# Shaping a nanobody against a Streptomyces ALF repeat-containing protein

Target sequence: MLAVLADKNSGEIVREAARKALDGTPEDMRRFLDHGLSVARLTDDRLRASRLASAGGPTVKEMAREALRGSEEDLRRFLDEGQHFARLTDYRISVTRIGGAGGPEAKAKVKAGANAGKK

Starting nanobody (VHH): QVQLVESGGGLVQAGGSLRLSCAASGRTDSINAMGWFRQAPGKEREFVAVVDWSGGITDYAHSVKGRFTISRDNAKNTVYLQMNSLKPEDTAVYYCAVFELVSRYKYRRYWGQGTQVTVSS

A model of the two together, with the target as the first chain:
Amino acid sequence: MLAVLADKNSGEIVREAARKALDGTPEDMRRFLDHGLSVARLTDDRLRASRLASAGGPTVKEMAREALRGSEEDLRRFLDEGQHFARLTDYRISVTRIGGAGGPEAKAKVKAGANAGKK
Amino acid sequence: QVQLVESGGGLVQAGGSLRLSCAASGRTDSINAMGWFRQAPGKEREFVAVVDWSGGITDYAHSVKGRFTISRDNAKNTVYLQMNSLKPEDTAVYYCAVFELVSRYKYRRYWGQGTQVTVSS
């Protein structure tokens, strides 16, 4: 229980469910660890991917939507790996637009890492 | 198929530097991006850096930005990770990755074997 709450990778749904289980009976805690934790983790993963589907660039949006239609494994793979490849593709699209329209100072490069920092 | 050979890992004191290399061989004409991920004991594998193969555009995890630099040598099919100002929390197995686009929104990814980086305080 405390390890779940201390884990920086735990989402808000996981943390809230863990807090509720801690305030409950020993059976509530056992049920959470046996079942509720995995449900809460999947819910947090879907929320993370939904945010990317709403706020990401075009490639990130589409790959997030595909991941949300896929398995739990597909969703996790997108969150861990695929989003970074997709974001790189979207940066390339943006650099092409800037290079065509923005002038010399804009063509140097897209500021790498800025979107990775928004997590 | 793409084979990846990583090198350059080792033991270094905090504040030190290492340079990782990863050479790709096999069907390298289909590489779209190469990058680095890392996994510390008891933790999930996490993104470190990625570079677009044709255009050279880069992206970094927030935790390494300003300290790590990814670069590529297309002629050698090799990606590098220059790691400066190393901290104990950078201790992990570092994995090279190749990303190959196989359809509109799908990719294939190949992992290397990993190279250990240990940063002592």

The site on this ALF repeat-containing protein is mostly helical. It offers hydrophobic surface at Met63, Phe85, Leu88 and Tyr91, alongside polar Thr89 and charged Glu81 and Arg92. The nanobody meets it with framework residues and all three complementarity-determining loops (CDRs). Numbering is sequential along each chain and follows no antibody scheme.

Every effect comes from comparing modelled interfaces, so structures and outcomes alike are computed, not measured. Each round makes substitutions in the best binder so far, called the template, and is judged against it.

## Round 1: Phe99→Leu/Tyr105→Glu/Tyr107→Val

Three CDR3 aromatics change. Phe99 touches target Phe85, Tyr105 meets target Glu62 and Met63, and Tyr107 lies against target Met63 and Phe85 while hydrogen-bonding to Glu81 and the Gly82 backbone. In the model, the substitutions render the binder far less sticky, and the template stays. No reliable pose emerges, though losing three rings plausibly removes much packing.

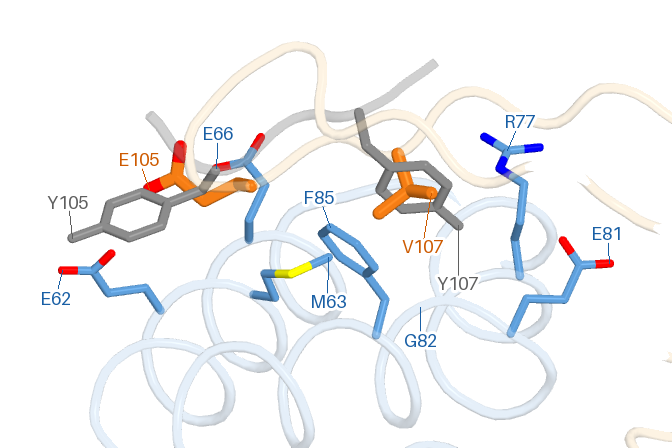
Tyr107→Val/Tyr105→Glu, with old side chains gray, new ones orange, and target residues including Glu62, Met63 and Glu81 blue. Here and below, any dashes link polar atoms that lie close in one sampled model; the text counts only contacts that most of the models share.

## Round 2: Phe99→Ala/Leu101→Arg

Both original CDR3 residues rest on target Phe85. The pair is predicted to make little difference to binding and is not kept. Ala99 still reaches Phe85, while Arg101 grazes target Thr89. A shifted pose brings binder Phe37 and Val50 onto Phe85, perhaps compensating for lost contacts.

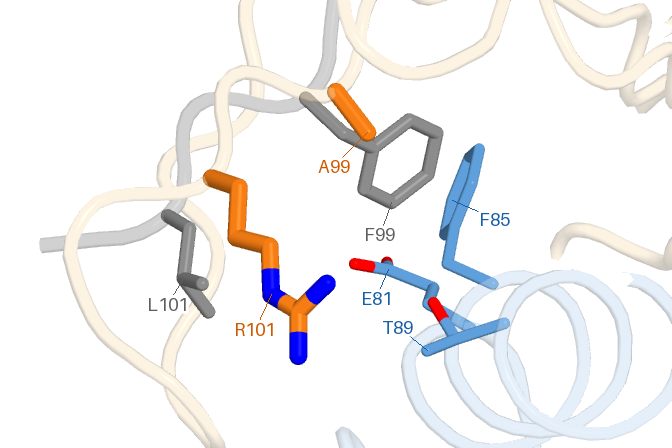
Phe99→Ala/Leu101→Arg beside target Glu81, Phe85 and Thr89.

## Round 3: Tyr105→Trp/Tyr107→Phe

Both tyrosines touch target Met63, and Tyr107 also supplies hydrogen bonds. If these substitutions are made, the nanobody is predicted to bind about equally well, so the template stands. Phe107 keeps its packing without those bonds, and Trp105 extends to target Thr59 and Glu66, possibly offsetting the loss.

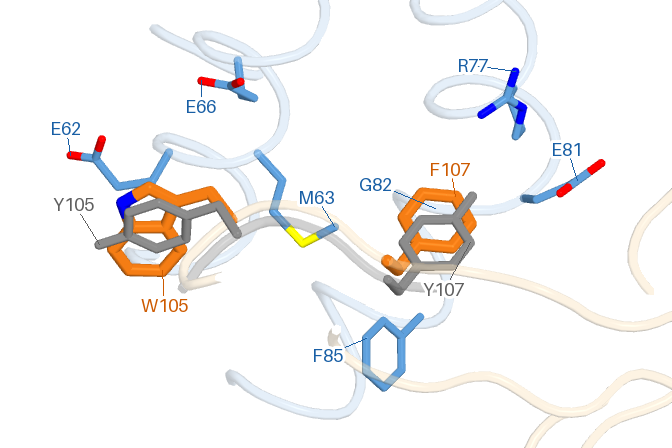
Tyr107→Phe/Tyr105→Trp beside target Met63, Glu66, Glu81 and Phe85.

## Round 4: Ala33→Gly/Asp52→Glu

Ala33 in CDR1 touches target Phe85; Asp52 in CDR2 meets target Leu88 and forms a salt bridge with Arg92. The variant's predicted grip is looser than before, and it is discarded. Its pose is uncertain. Glycine removes a methyl group and glutamate extends the charge's reach, and either might disturb the fit.

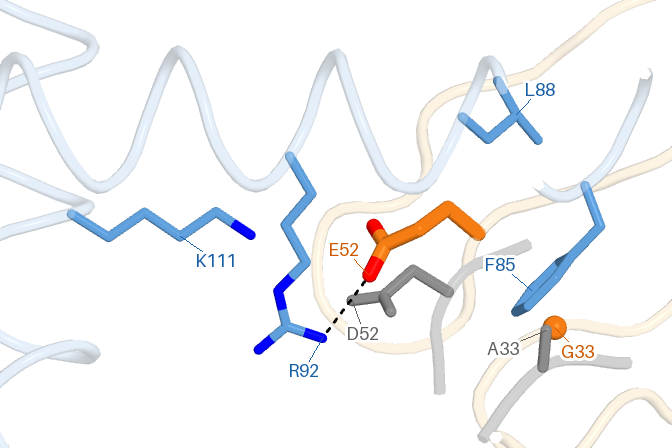
Asp52→Glu/Ala33→Gly with target Phe85, Leu88 and Arg92.

## Round 5: Leu101→Asp/Tyr107→His

Leu101 and Tyr107 both help cover target Phe85. With both replaced, modelled binding drops sharply, and the template is retained. The new contacts cannot be placed confidently, but an acid and a smaller, more polar ring may cover this hydrophobic surface poorly.

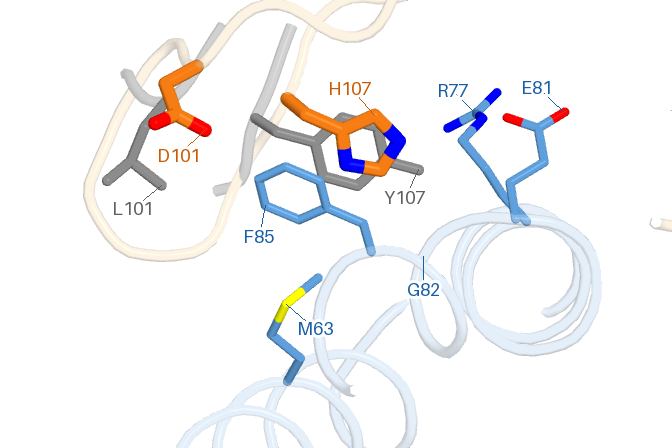
Tyr107→His/Leu101→Asp with target Met63, Glu81 and Phe85.

## Round 6: Val50→Thr/Asp52→Glu/Phe99→Tyr

Val50 and Asp52 in CDR2 contact target Leu88, Asp52 also pairs with target Arg92, and Phe99 meets target Phe85. As computed, the substitutions leave the binder less sticky, and they are dropped. No dependable pose is available. New hydroxyls at hydrophobic contacts could be responsible, as could the longer acid shared with round 4.

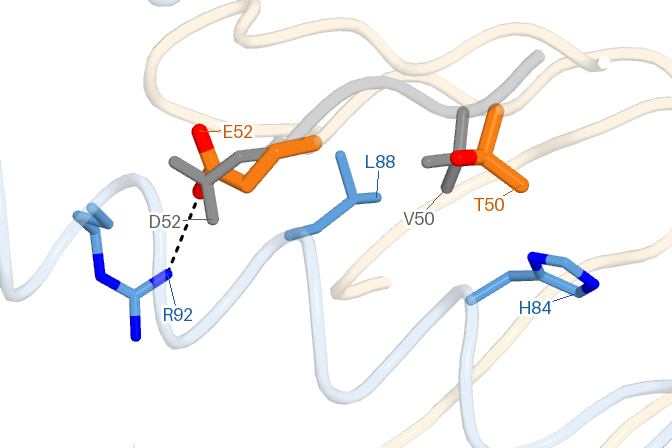
Asp52→Glu/Val50→Thr near target His84, Leu88 and Arg92.

## Round 7: Asp29→Ser/Leu101→Arg

Asp29 in CDR1 has no stable partner, while Leu101 leans on target Phe85. The pair is predicted to improve binding, and this variant becomes the template. Ser29 remains unengaged. Arg101 keeps the Phe85 contact and hydrogen-bonds to target Thr89, suggesting that a long side chain with a polar tip suits this spot, although neither substitution is tested alone.

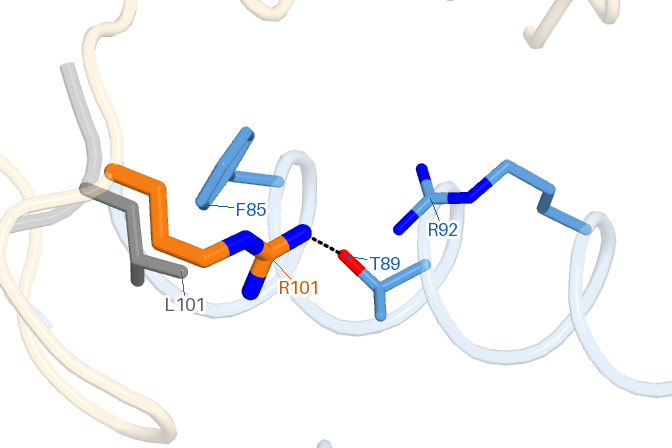
Leu101→Arg near target Phe85, Thr89 and Arg92.

## Round 8: Val102→Leu/Tyr105→Trp

In CDR3, Val102 makes no lasting contact, and Tyr105 now touches target Thr59, Glu62 and Met63. If both are enlarged, the nanobody is expected to bind about as well, so neither is kept. Leu102 finds no partner and Trp105 meets the same residues, so the extra bulk apparently adds little.

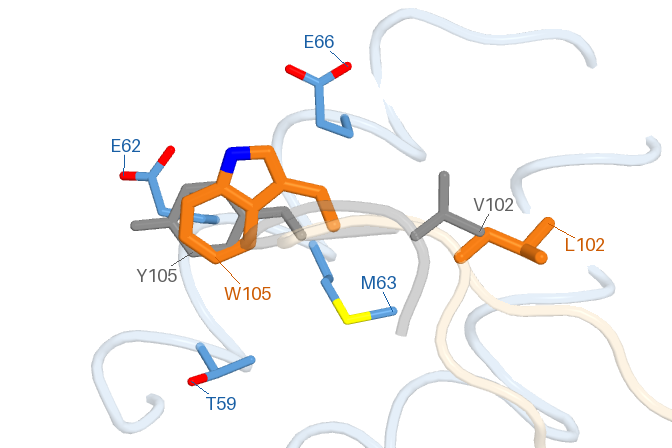
Tyr105→Trp/Val102→Leu with target Thr59, Glu62 and Met63.

## Round 9: Ser29→Phe/Asn32→Ser

In CDR1, Ser29 is unengaged and Asn32 touches target Phe85. The variant's modelled grip is about as tight as before, leaving the template unchanged. Neither new residue holds a contact. A regained salt bridge between binder Arg45 and target Glu81 may balance the lost packing.

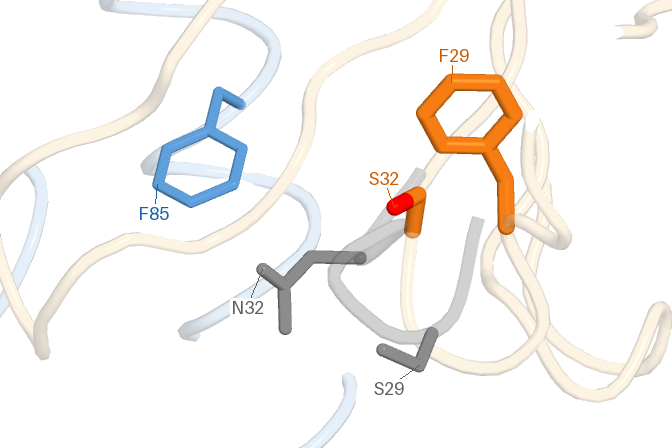
Asn32→Ser/Ser29→Phe with target Phe85.

## Round 10: Ala33→Val/Arg101→Val

Both template residues contact target Phe85, and Arg101 hydrogen-bonds to target Thr89. With two valines, predicted binding falls, and the variant is set aside. Val33 additionally reaches target Leu88, while Val101 keeps only the Phe85 contact. The missing hydrogen bond is one plausible cost.

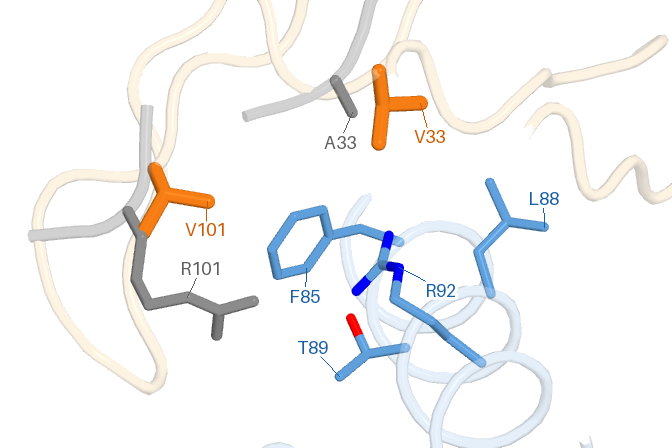
Ala33→Val/Arg101→Val beside target Phe85, Leu88 and Thr89.

## Round 11: Ser54→Asp/Phe99→Ala/Tyr105→Trp

Ser54 in CDR2 has no regular partner, Phe99 touches target Phe85, and Tyr105 lies along the target's Met63 helix. In the prediction, these substitutions make the binder less sticky, and the template stays. The three positions show no change of partners, but binder Asn32 and Arg101 leave Phe85, and Tyr107 loses its hydrogen bond to target Glu81. The cost may therefore be indirect.

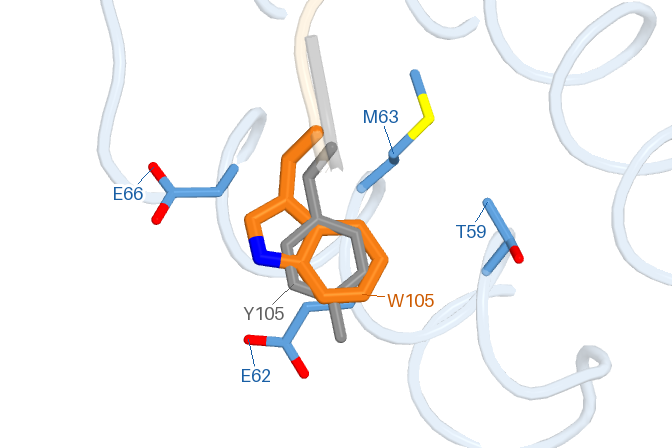
Tyr105→Trp beside target Thr59, Glu62 and Met63.

## Round 12: Ala33→Ile/Tyr105→Trp/Tyr107→Phe

Ala33 touches target Phe85, both tyrosines meet target Met63, and Tyr107 hydrogen-bonds to target Glu81 and Gly82. The combination is expected to impair binding severely and is rejected. Ile33 adds target Leu88, but Trp105 leaves Met63 and Phe107 lacks the hydrogen bonds. Since round 3 tolerates the same aromatic pair, the penalty seems to depend on the surrounding residues.

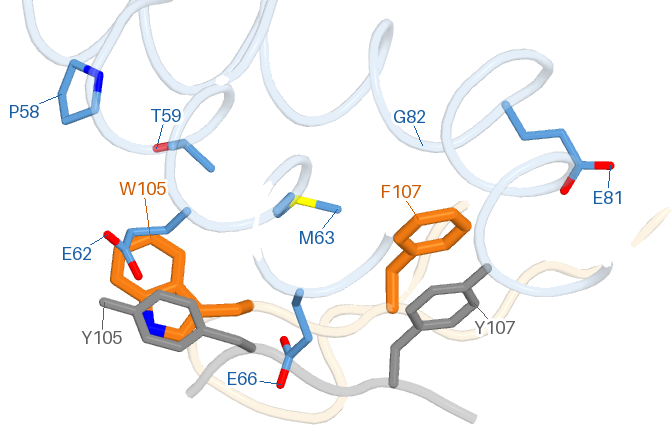
Tyr107→Phe/Tyr105→Trp near target Glu62, Met63, Glu81 and Gly82.

## Round 13: Asn32→Trp/Arg109→Ala

Asn32 touches target Phe85, and Arg109 in CDR3 forms a salt bridge with target Glu81. If both are replaced, the nanobody is predicted to bind better, making this the new template. Trp32 spans target Met63 and Phe85 and hydrogen-bonds to Thr89, as binder Arg101 withdraws from the latter two. Ala109 only brushes Glu81, while binder Ser54 gains a hydrogen bond to target Arg92. The gains may outweigh the lost bridge, but neither substitution is isolated.

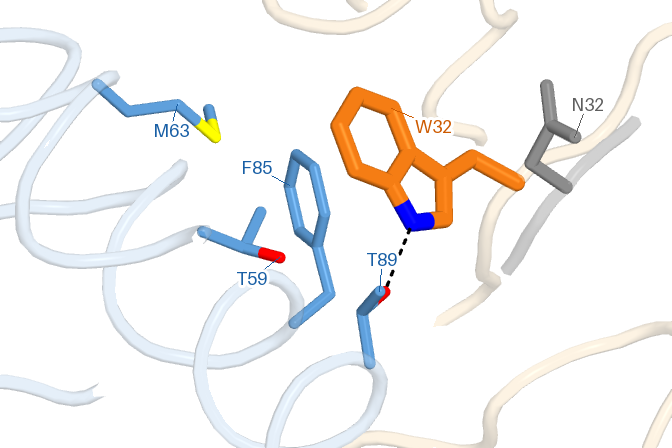
Asn32→Trp, with the old binder laid onto the new pose, near target Met63, Phe85 and Thr89.

## Round 14: Gly56→Ser/Lys106→Arg

Gly56 in CDR2 makes no consistent contact, and Lys106 in CDR3 skims target Glu66. The variant's computed grip is essentially unchanged, and it is not adopted. Ser56 grazes target Arg92 and Gly113, and Arg106 forms a salt bridge with Glu66. Lost hydrogen bonds from binder Trp32 and Ser54 may cancel the benefit.

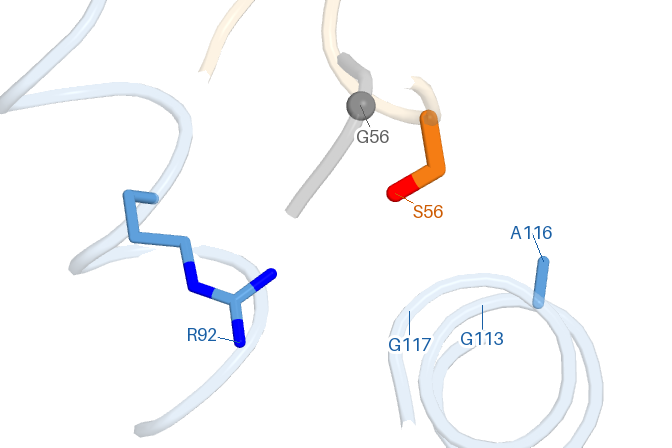
Gly56→Ser, with the old binder overlaid on the new pose, near target Arg92 and Gly113.

## Round 15: Phe99→Gly/Tyr107→Phe

Both template rings contact target Glu81 and Phe85, and Tyr107 hydrogen-bonds to Glu81 and the target's Arg77 backbone. With this pair, binding drops steeply in the model, so the template holds. The pose moves, Gly99 scarcely reaches Phe85, and Phe107 loses both bonds. Removing a ring and a polar anchor together likely unsettles CDR3.

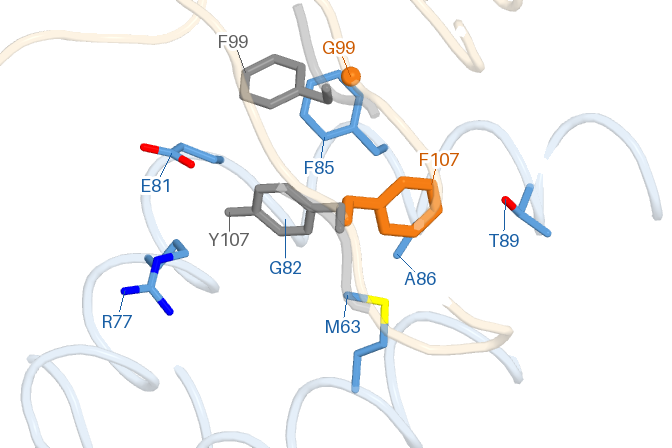
Tyr107→Phe/Phe99→Gly with target Arg77, Glu81 and Phe85.

## Round 16: Trp32→Thr/Asp52→Tyr/Gly55→Tyr

Trp32 contacts target Met63, Phe85 and Thr89. In CDR2, Asp52 pairs with target Arg92, which Gly55 brushes. As modelled, the substitutions render the binder much less sticky, and none is kept. In a shifted pose, Thr32 retains only Phe85, and both new tyrosines lie against Arg92. Their packing may be a poor replacement for the salt bridge.

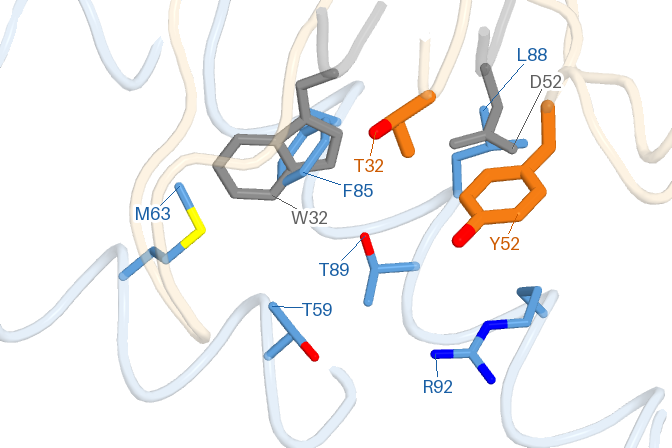
Asp52→Tyr/Trp32→Thr with target Phe85, Leu88 and Arg92.

## Round 17: Trp32→Asp/Ala33→Ile/Gly55→Thr

Trp32 and Ala33 share target Phe85, while Gly55 lightly touches target Arg92. The trio is predicted to improve binding and is carried forward. The pose shifts: Asp32 forms a salt bridge with Arg92, Ile33 covers target Phe85 and Leu88, and Thr55 stays peripheral. Binder Arg101 regains Phe85 and its hydrogen bond to target Thr89. Charge pairing and redistributed packing together seem to more than replace the tryptophan.

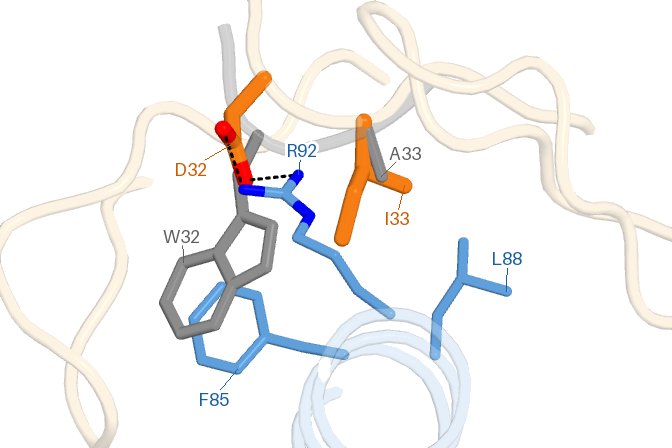
Trp32→Asp/Ala33→Ile, with the old binder laid onto the new pose, beside target Phe85, Leu88 and Arg92.

## Round 18: Ser103→Asn/Ala109→Leu

In CDR3, Ser103 grazes target Phe85 and Ala109 grazes target Glu81. If both are replaced, the nanobody is expected to bind far worse, so the template remains. Asn103 holds no contact, while Leu109 presses on Glu81 and Phe85. The pose changes, costing binder Asp32 its salt bridge and Arg101 its packing and hydrogen bond. The bulkier leucine may push the binder out of position.

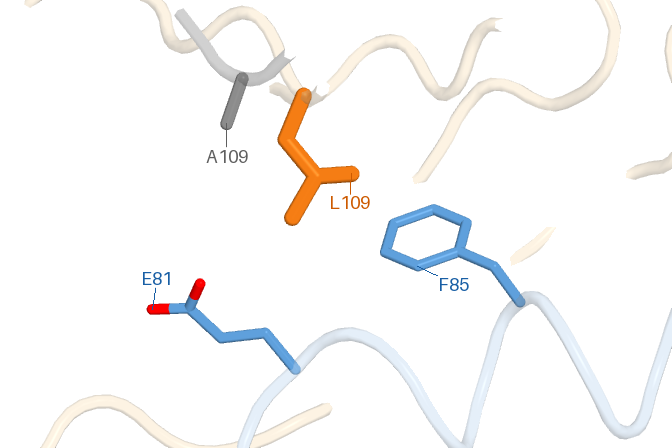
Ala109→Leu beside target Glu81 and Phe85.

## The resulting design

The best design comes from round 17: QVQLVESGGGLVQAGGSLRLSCAASGRTSSIDIMGWFRQAPGKEREFVAVVDWSTGITDYAHSVKGRFTISRDNAKNTVYLQMNSLKPEDTAVYYCAVFERVSRYKYRAYWGQGTQVTVSS

It carries Asp29→Ser/Asn32→Asp/Ala33→Ile/Gly55→Thr/Leu101→Arg/Arg109→Ala. It is predicted to bind far better than the starting nanobody, with moderate confidence in the modelled interface.

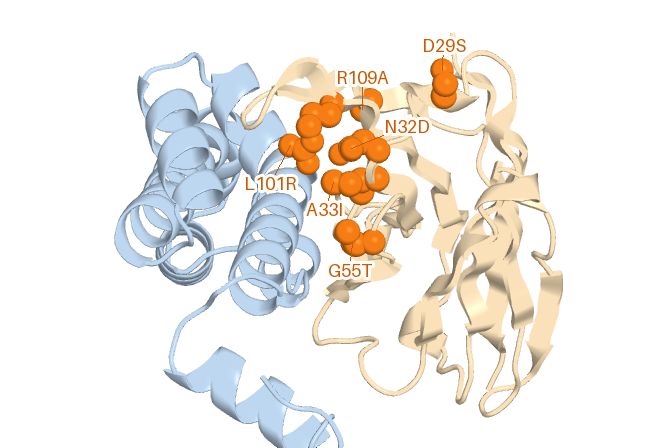
The final complex, with the target pale blue, the binder pale orange and side chains that differ from the start as orange spheres.

## What this target wants from a binder

The predictions favor hydrophobic cover over target Phe85 and Leu88, supplied by binder Ile33, Val50, Phe99, Arg101 and Tyr107. Side chains that both pack and hydrogen-bond appear especially suitable: arginine at 101 reaches target Thr89, and tyrosine at 107 reaches target Glu81 and Gly82. The models also favor short acids at binder positions 32 and 52, facing target Arg92, and an aromatic at 105 along the target's Met63 helix, where tryptophan offers no evident advantage over tyrosine.

They disfavor combinations that replace binder Asp52, put valine or histidine at 107, or bring leucine to 109. Ala99 and Phe107 are each tolerated in one setting but accompany losses in others, and Ile33 appears in both a gain and a large loss. Because every round changes several residues, these preferences are best read as predictions about side chains working together.